The target is Formamidopyrimidine-DNA glycosylase catalytic domain-containing protein, from Amniota.

Target sequence: MPEGPELHLASQFVNEACRALVFGGCVEKSSVSRNPEVPFESSAYRISASARGKELRLILSPLPGAQPPQEPLALVFRFGMSGSFQLVPREELPRHAHLRFYTAPSGPRLALCFVDIRRFGRWDLGGKWQPGRGPCVLQEYQQFR

Starting binder sequence: ENVLIPMSGRKGNLYLLILEDGEVEVKRIEKSDEEKRRLYEELKRTDIEKMSKKELIEFIEKHTGEDASKFSERQKRNFLLLLKDQLRHWIESQ

The two are predicted to dock like this:
């Protein structure tokens, strides 16, 4: 499965689908995944994405005043052959949803899921987002649209 | 900016996420398993990147009931590419 063009489509999907959504709570990992737990909790945060090479990066960005106080967190995904992001109703998680981000109770009840049928995909904790690749840098703004 | 996103769930249910003028709507798309398989086969035979504006709108309306003229051509193409991928995942999970 080619990674470059599909990662670009995936990042566009996440950014467009999540633009109007507020997420809340903890990030949930399936019990069968060997990838790391994501120690992030916020009552209100947004998700954005970018693709670079063979990696897709999610940024989890708490809204002002969200609890507990939390710094933005980057997650770096490598999809492998079967990884993808899907947005689904919260009560209908896909069978192979190995990392799950739930919307806050005040909005539609959805989950953004990293779905990976063969479990060859990986994610890693990336710490703080680098400014040169963030959505507010003019270079990135021009490339974006 | 308006957004049309296909969503699927555990049982192969199809949904639309519609963002229009800052409002979010989630709609169920009623299709039997056979209809979903036929849609997937149709999408496999379709060169989505070469569809005209009119073809995109008509295809989306036929299968979702939504008036797609309010979404950009890129959003319509991405909708179909995502829908094809979601149907493929559902079929492979059977």
């Amino acid at each position: 499965m080619p990674e470059g063009p599909e990662l670009h489509l995936a990042s566009q999907f996440v950014n467009e689908a999540c633009r109007a959504l507020v997420f809340g709570g903890c990030v949930e990992k399936s019990s069968v995944s060997r990838n790391p737990e994501v120690p992030f909790e916020s009552s209100a945060y947004r998700i954005s994405a970018s693709a670079r090479g063979k990696e897709l990066r999610l940024i989890l960005s708490p809204l002002p005043g969200a609890q507990p106080p939390q710094e933005p967190l980057a997650l770096v995904f490598r999809f492998g052959m079967s990884g993808s992001f899907q947005l689904v109703p919260r009560e209908e998680l896909p069978r192979h949803a190995h990392l799950r981000f739930y919307t806050a109770p005040s909005g539609p009840r959805l989950a953004l899921c990293f779905v990976d049928i063969r479990r060859f995909g990986r994610w890693d904790l990336g710490g703080k987002w680098q400014p040169g690749r963030g959505p507010c840098v003019l270079q990135e703004y021009q490339q974006f649209r | 900016e308006n957004v049309l996103i296909p969503m699927s769930g555990r049982k192969g249910n199809l949904y639309l996420l519609i963002l229009e003028d800052g409002e979010v709507e989630v709609k169920r798309i009623e299709k039997s398993d056979e209809e979903k398989r036929r849609l997937y086969e149709e999408l496999k035979r379709t060169d989505i990147e070469k569809m005209s504006k009119k073809e995109l709108i008509e295809f989306i309306e036929k299968h979702t009931g939504e008036d797609a003229s309010k979404f950009s051509e890129r959003q319509k193409r991405n909708f179909l590419l995502l829908l094809k991928d979601q149907l493929r995942h559902w079929i492979e999970s059977q």

All structures and outcomes here are computed from a model, so they are plausible predictions that no experiment has checked.

The first variant is R10H, in a binder loop where the arginine rests against target E92 and shares a backbone hydrogen bond with it. Computed binding goes down. Histidine keeps both interactions, so the contacts do not explain the loss.

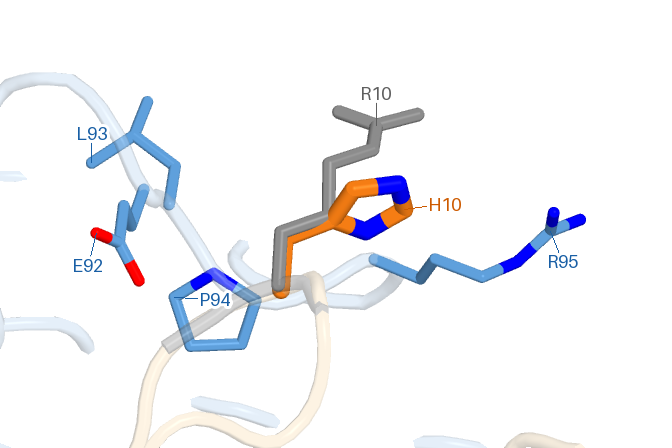
R10H beside target E92 and L93, with the old side chain in gray, the new one in orange and target residues in blue. Each close-up shows one of several predicted models, with close polar atoms joined by dashes; the text follows the consensus of the predictions, so the two can differ.

G9I+L17V edits the binder's first two strands, where G9 grazes target E92 and L17 lies against target A17. The calculation strongly disfavors the pair. I9 finds no steady partner, V17 only brushes target L87, and binder R10 and N13 lose their original hydrogen bonds to E92, though R10 forms a different one. Valine may be too short, or replacing glycine may distort the adjoining loop.

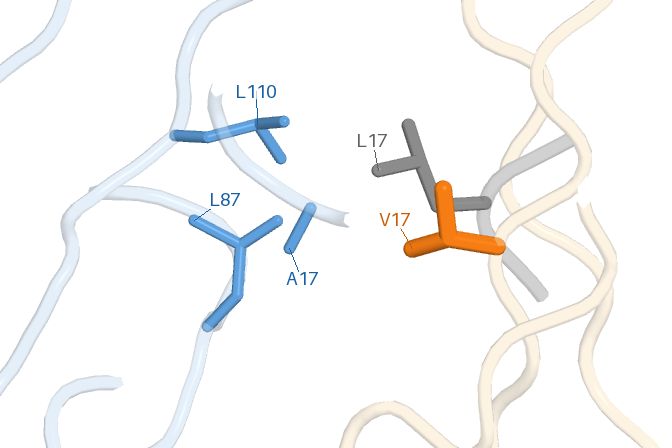
L17V with target A17, L87 and L110.

In M7P+H89Y, the binder gives up a strand methionine nestled among target L87, P89 and L110, and a helix histidine touching target I117. Computed binding drops sharply. Y89 gains hydrogen bonds to the target backbone, but P7 touches only target V88. Proline suits strands poorly and lacks methionine's reach, making it the likelier cause, although the pair does not isolate it.

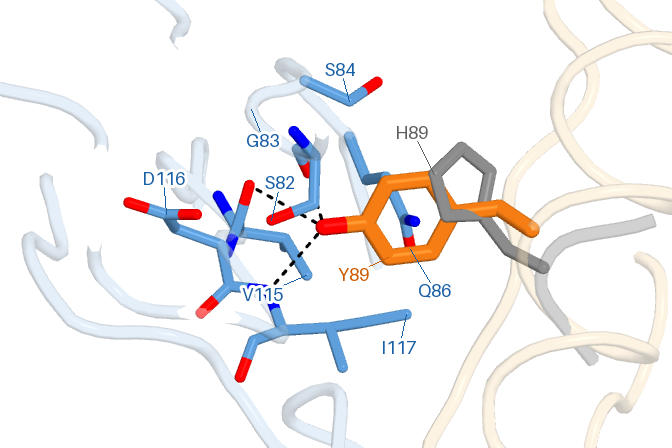
H89Y among target S82, S84, V115, D116 and I117.

R10P replaces the loop arginine whose backbone pairs with that of target E92. This variant is heavily disfavored by the calculation. Proline touches target E92 and L93, but the backbone hydrogen bond is gone. Its ring leaves no amide hydrogen to donate and restricts the loop's shape, either of which could prevent the pairing.

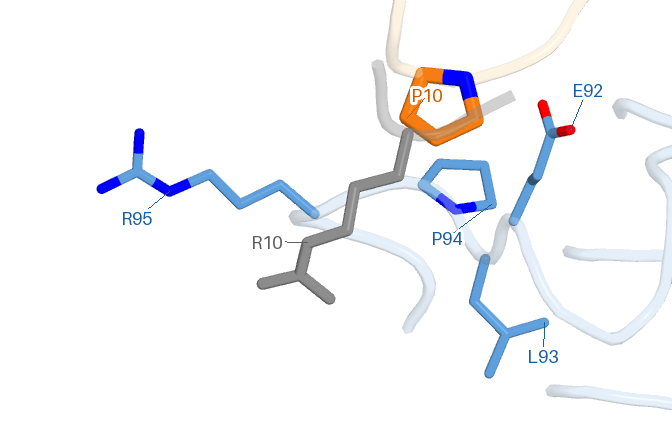
R10P next to target E92, L93 and P94.

M7R changes only the methionine that meets target L87, P89 and L110. Computed binding goes far down. The model cannot place this binder with confidence, so there are no new contacts to interpret. A charged side chain is probably costly to bury against such a nonpolar patch.

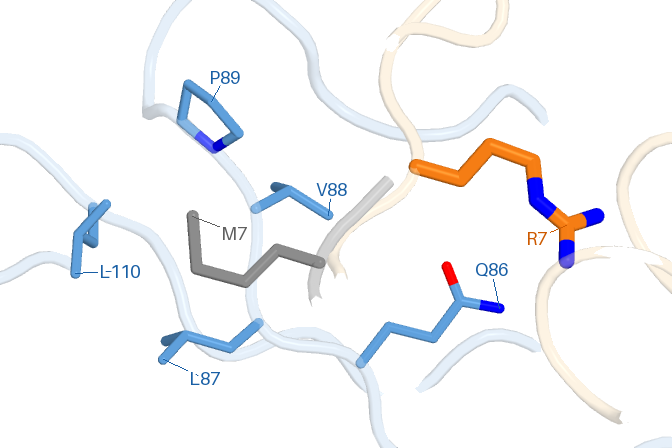
M7R, laid onto the earlier design's pose, near target L87, P89 and L110.

M7E+N78F edits the same methionine along with binder N78, which contacts target L9 from the third helix. The calculation disfavors it by a wide margin, and again the binding arrangement is uncertain. The part played by F78 is unknown, but the result fits the idea that position 7 tolerates neither sign of charge.

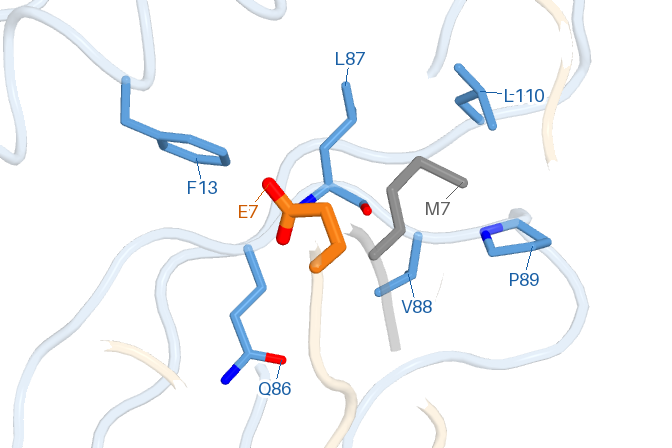
M7E with target F13, L87, P89 and L110.

S8I replaces a first-strand serine that lightly touches the target stretch from Q86 to P89. Computed binding goes up, and this becomes the best design so far, on which the following variants build. Isoleucine itself only skims target V88, but binder R10 now reaches target L93, and binder K11 gains contact and a backbone hydrogen bond with target E92. Side chains branched near the backbone suit strands, so isoleucine may help indirectly by positioning the loop.

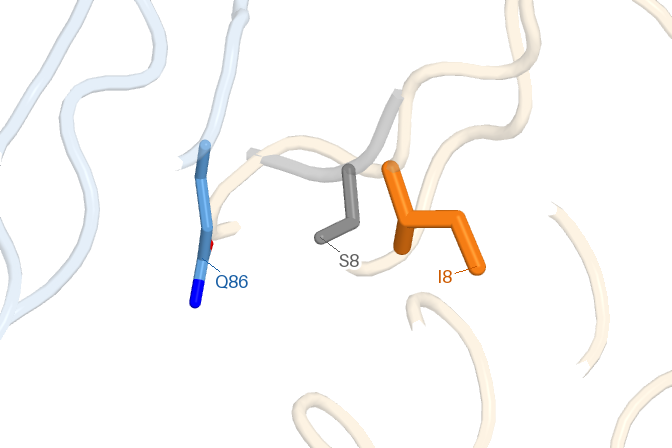
S8I beside target Q86.

V24W enlarges a third-strand valine that sits against target P108. Computed binding hardly moves, and valine stays. Tryptophan adds contacts with target A20 and L21, while binder L17, L19 and V26 each lose contact with part of that patch. The large ring seems mostly to take over its neighbors' work.

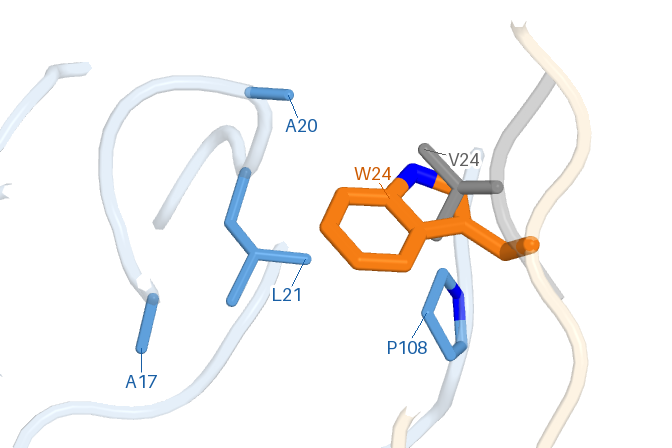
V24W with target A20, L21 and P108.

P6F+D85W puts aromatic rings at binder P6, which has no lasting target contact, and binder D85, which touches target L9. The calculation is indifferent, so neither is kept. F6 remains without a partner and W85 meets target S84. Elsewhere, binder N78 gains a hydrogen bond to target Q12 while binder K11 lets go of target E92, so gains and losses may cancel.

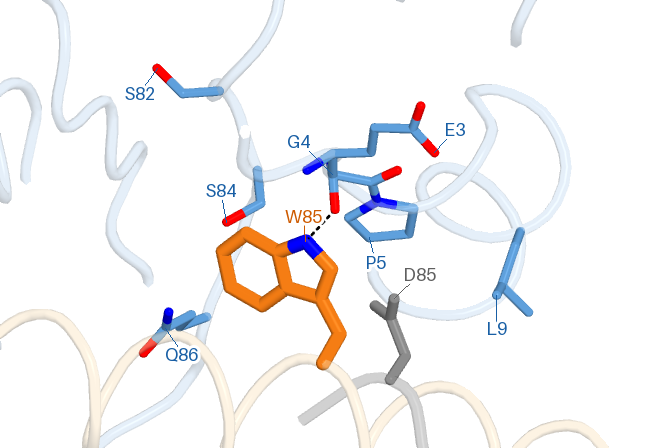
D85W near target L9, S82 and S84.

V24A trims the valine lying against target P108. Computed binding holds about level, and the edit is set aside. Alanine still reaches P108. Together with the tryptophan result, this suggests that side-chain size matters little here.

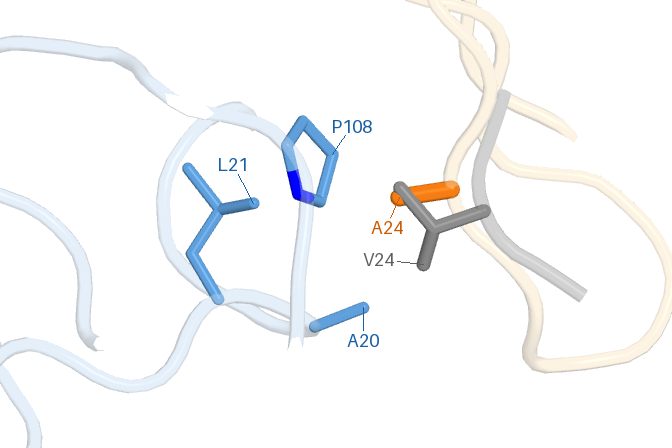
V24A with target A20, L21 and P108.

R10G+Q75N alters both the loop and the third helix. Binder R10 pairs with target E92 and touches L93, but also lies near the positively charged target R95, while binder Q75 hydrogen-bonds to target E16. The calculation favors the pair, and both edits join S8I in the best design so far. Glycine preserves the backbone bond to E92. N75 only grazes E16, while binder N78 gains contact with target L9 and a hydrogen bond to target Q12. Relief of charge repulsion is a plausible reason, but so is the rearrangement along the helix.

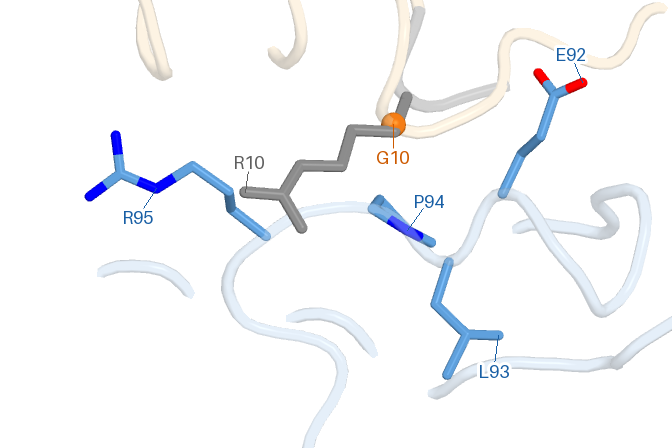
R10G beside target E92, L93 and R95.

R74F replaces a helix arginine in faint contact with target Q12. Computed binding falls. Phenylalanine merely brushes target Q12 and E16, and binder V3, M7 and N78 each lose a contact. The ring probably gains little beside these polar side chains and may shift how the binder sits.

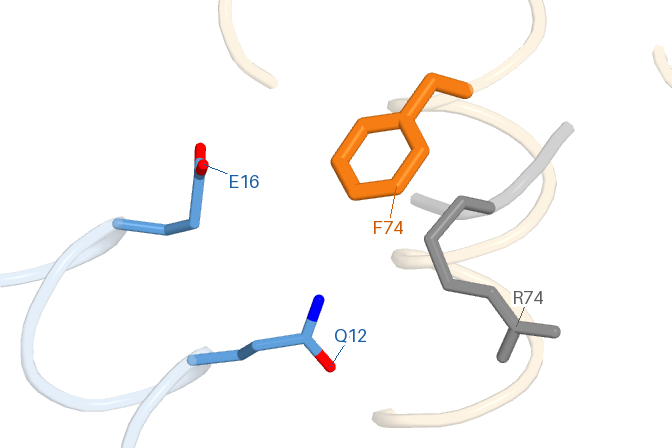
R74F near target Q12 and E16.

L17V+R74H shortens the leucine resting on target A17 and swaps the arginine at the edge of target Q12. The result is a steep fall in computed binding. H74 remains marginal, while V17 leaves A17 and scarcely reaches target L87. Both variants containing L17V fare badly, which suggests that leucine's length matters, though the edit is never tested alone.

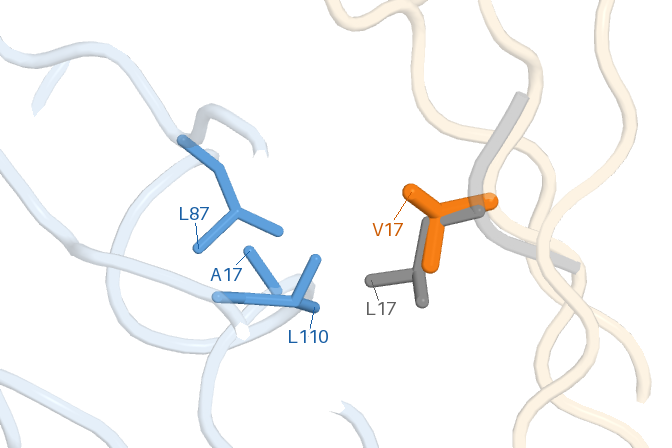
L17V, from L17V+R74H, with target A17, L87 and L110.

K11R exchanges one positive residue for another where the binder loop leans on target E92. With computed binding essentially unchanged, lysine stays. Arginine makes the same contact, and either probably suits the acidic neighbor.

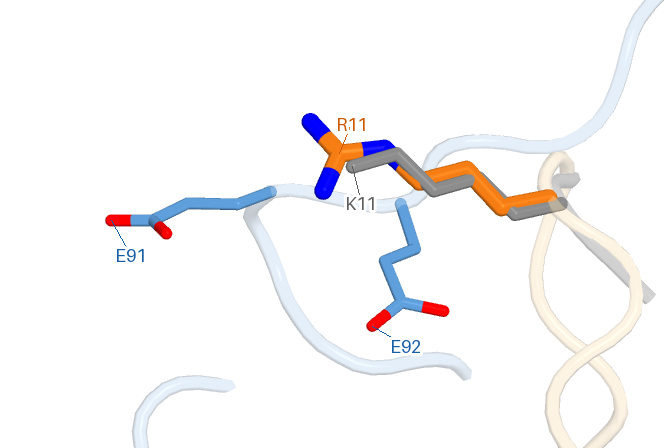
K11R beside target E91 and E92.

L19A+L82Y edits two binder leucines: L19 on the second strand touches target A20, and L82 on the third helix touches target L9 and F13. Computed binding rises, and both edits enter the best design so far. Tyrosine keeps the old contacts, extends to target Q12 and E16, and hydrogen-bonds to E16 and the backbone of Q12 and F13. A19 largely withdraws from A20, which binder V24 now meets, while binder L17 reaches target L21. Broader coverage of the target helix likely helps, though the smaller alanine may also let the strands settle.

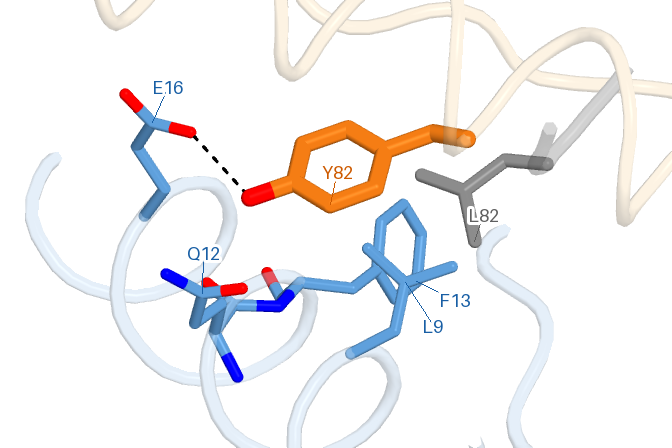
L82Y with target L9, Q12, F13 and E16.

G10S+Y82F adds a side chain to the glycine paired with target E92 and removes the hydroxyl from the tyrosine bonded to the target helix. The calculation shows no clear preference, so G10 and Y82 remain. Phenylalanine covers the same residues without hydrogen bonds, while serine keeps the backbone pairing and adds bonds to the backbone of target E92 and L93. Either the ring supplies most of tyrosine's value, or serine makes up for the missing hydroxyl.

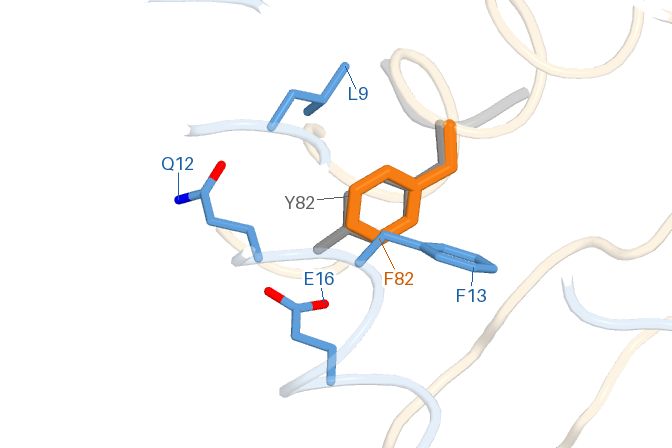
Y82F with target L9, Q12, F13 and E16.

M7L replaces the methionine now lying against target L87 and L110. Computed binding stays much the same, and methionine is retained. Leucine meets both residues, supporting the inference that this patch needs a nonpolar side chain of sufficient reach.

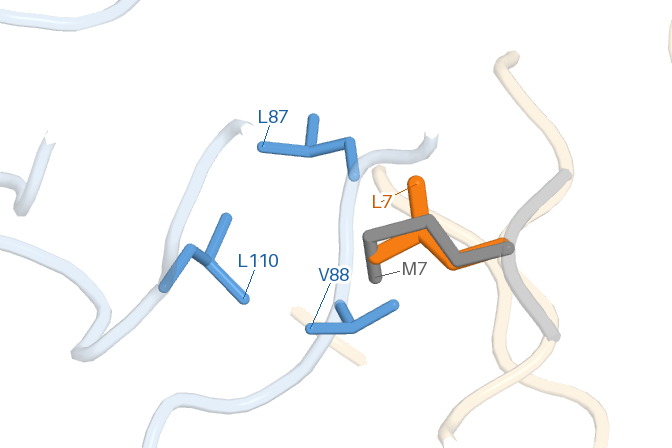
M7L among target L87, V88 and L110.

Q86A+H89Q edits the third helix, where binder Q86 skims target F13 and binder H89 rests on target S84. The pair is neither favored nor disfavored by the calculation, and is not carried forward. A86 has no steady contact, while Q89 hydrogen-bonds to S84 and Q86 of the target. These bonds may simply replace ones the same groups would make with water.

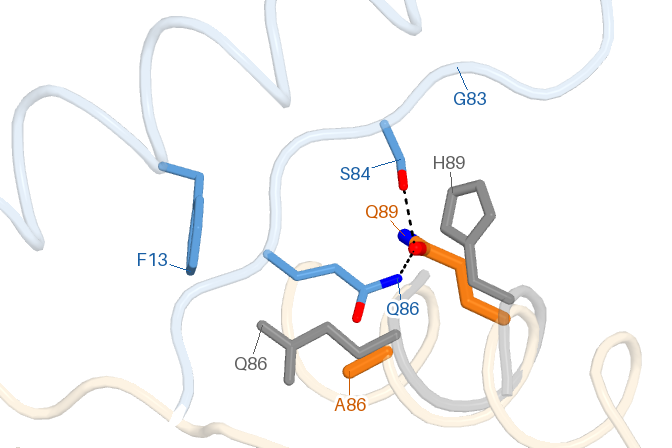
Binder edits Q86A+H89Q near target F13, S84 and Q86.

The best design overall carries S8I+R10G+L19A+Q75N+L82Y. Its computed binding is far above that of the start, and its interface is predicted with confidence.

Final binder sequence: ENVLIPMIGGKGNLYLLIAEDGEVEVKRIEKSDEEKRRLYEELKRTDIEKMSKKELIEFIEKHTGEDASKFSERNKRNFLLYLKDQLRHWIESQ

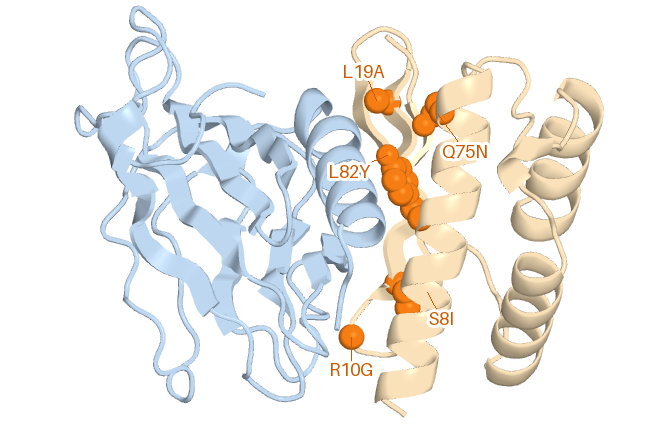
The whole final complex, with the target in pale blue, the binder in pale orange and side chains that differ from the start as orange spheres.

The predictions favor a binder whose strands lay nonpolar side chains across the target: methionine or leucine at position 7 against target L87 and L110, and leucine at 17 near target A17 and L21. Binder V3, I5, V24 and V26 extend this surface, with latitude in size at 24, and isoleucine is favored at 8 despite little direct contact. Target E92 anchors the polar part of the interface, bonding to binder N13, Y15 and the backbone of position 10, where glycine or serine fits. On the third helix, the favored designs place an aromatic ring at 82 over target L9, Q12, F13 and E16, accompanied by alanine at strand position 19 and asparagine at 75.

The calculation argues against a charge at binder position 7, proline or histidine at 10, and phenylalanine at 74. On the evidence of paired edits, proline at 7 and valine at 17 are also best avoided. Extra bulk or hydrogen bonds around positions 24, 85 and 89 bring no predicted gain in the variants tried.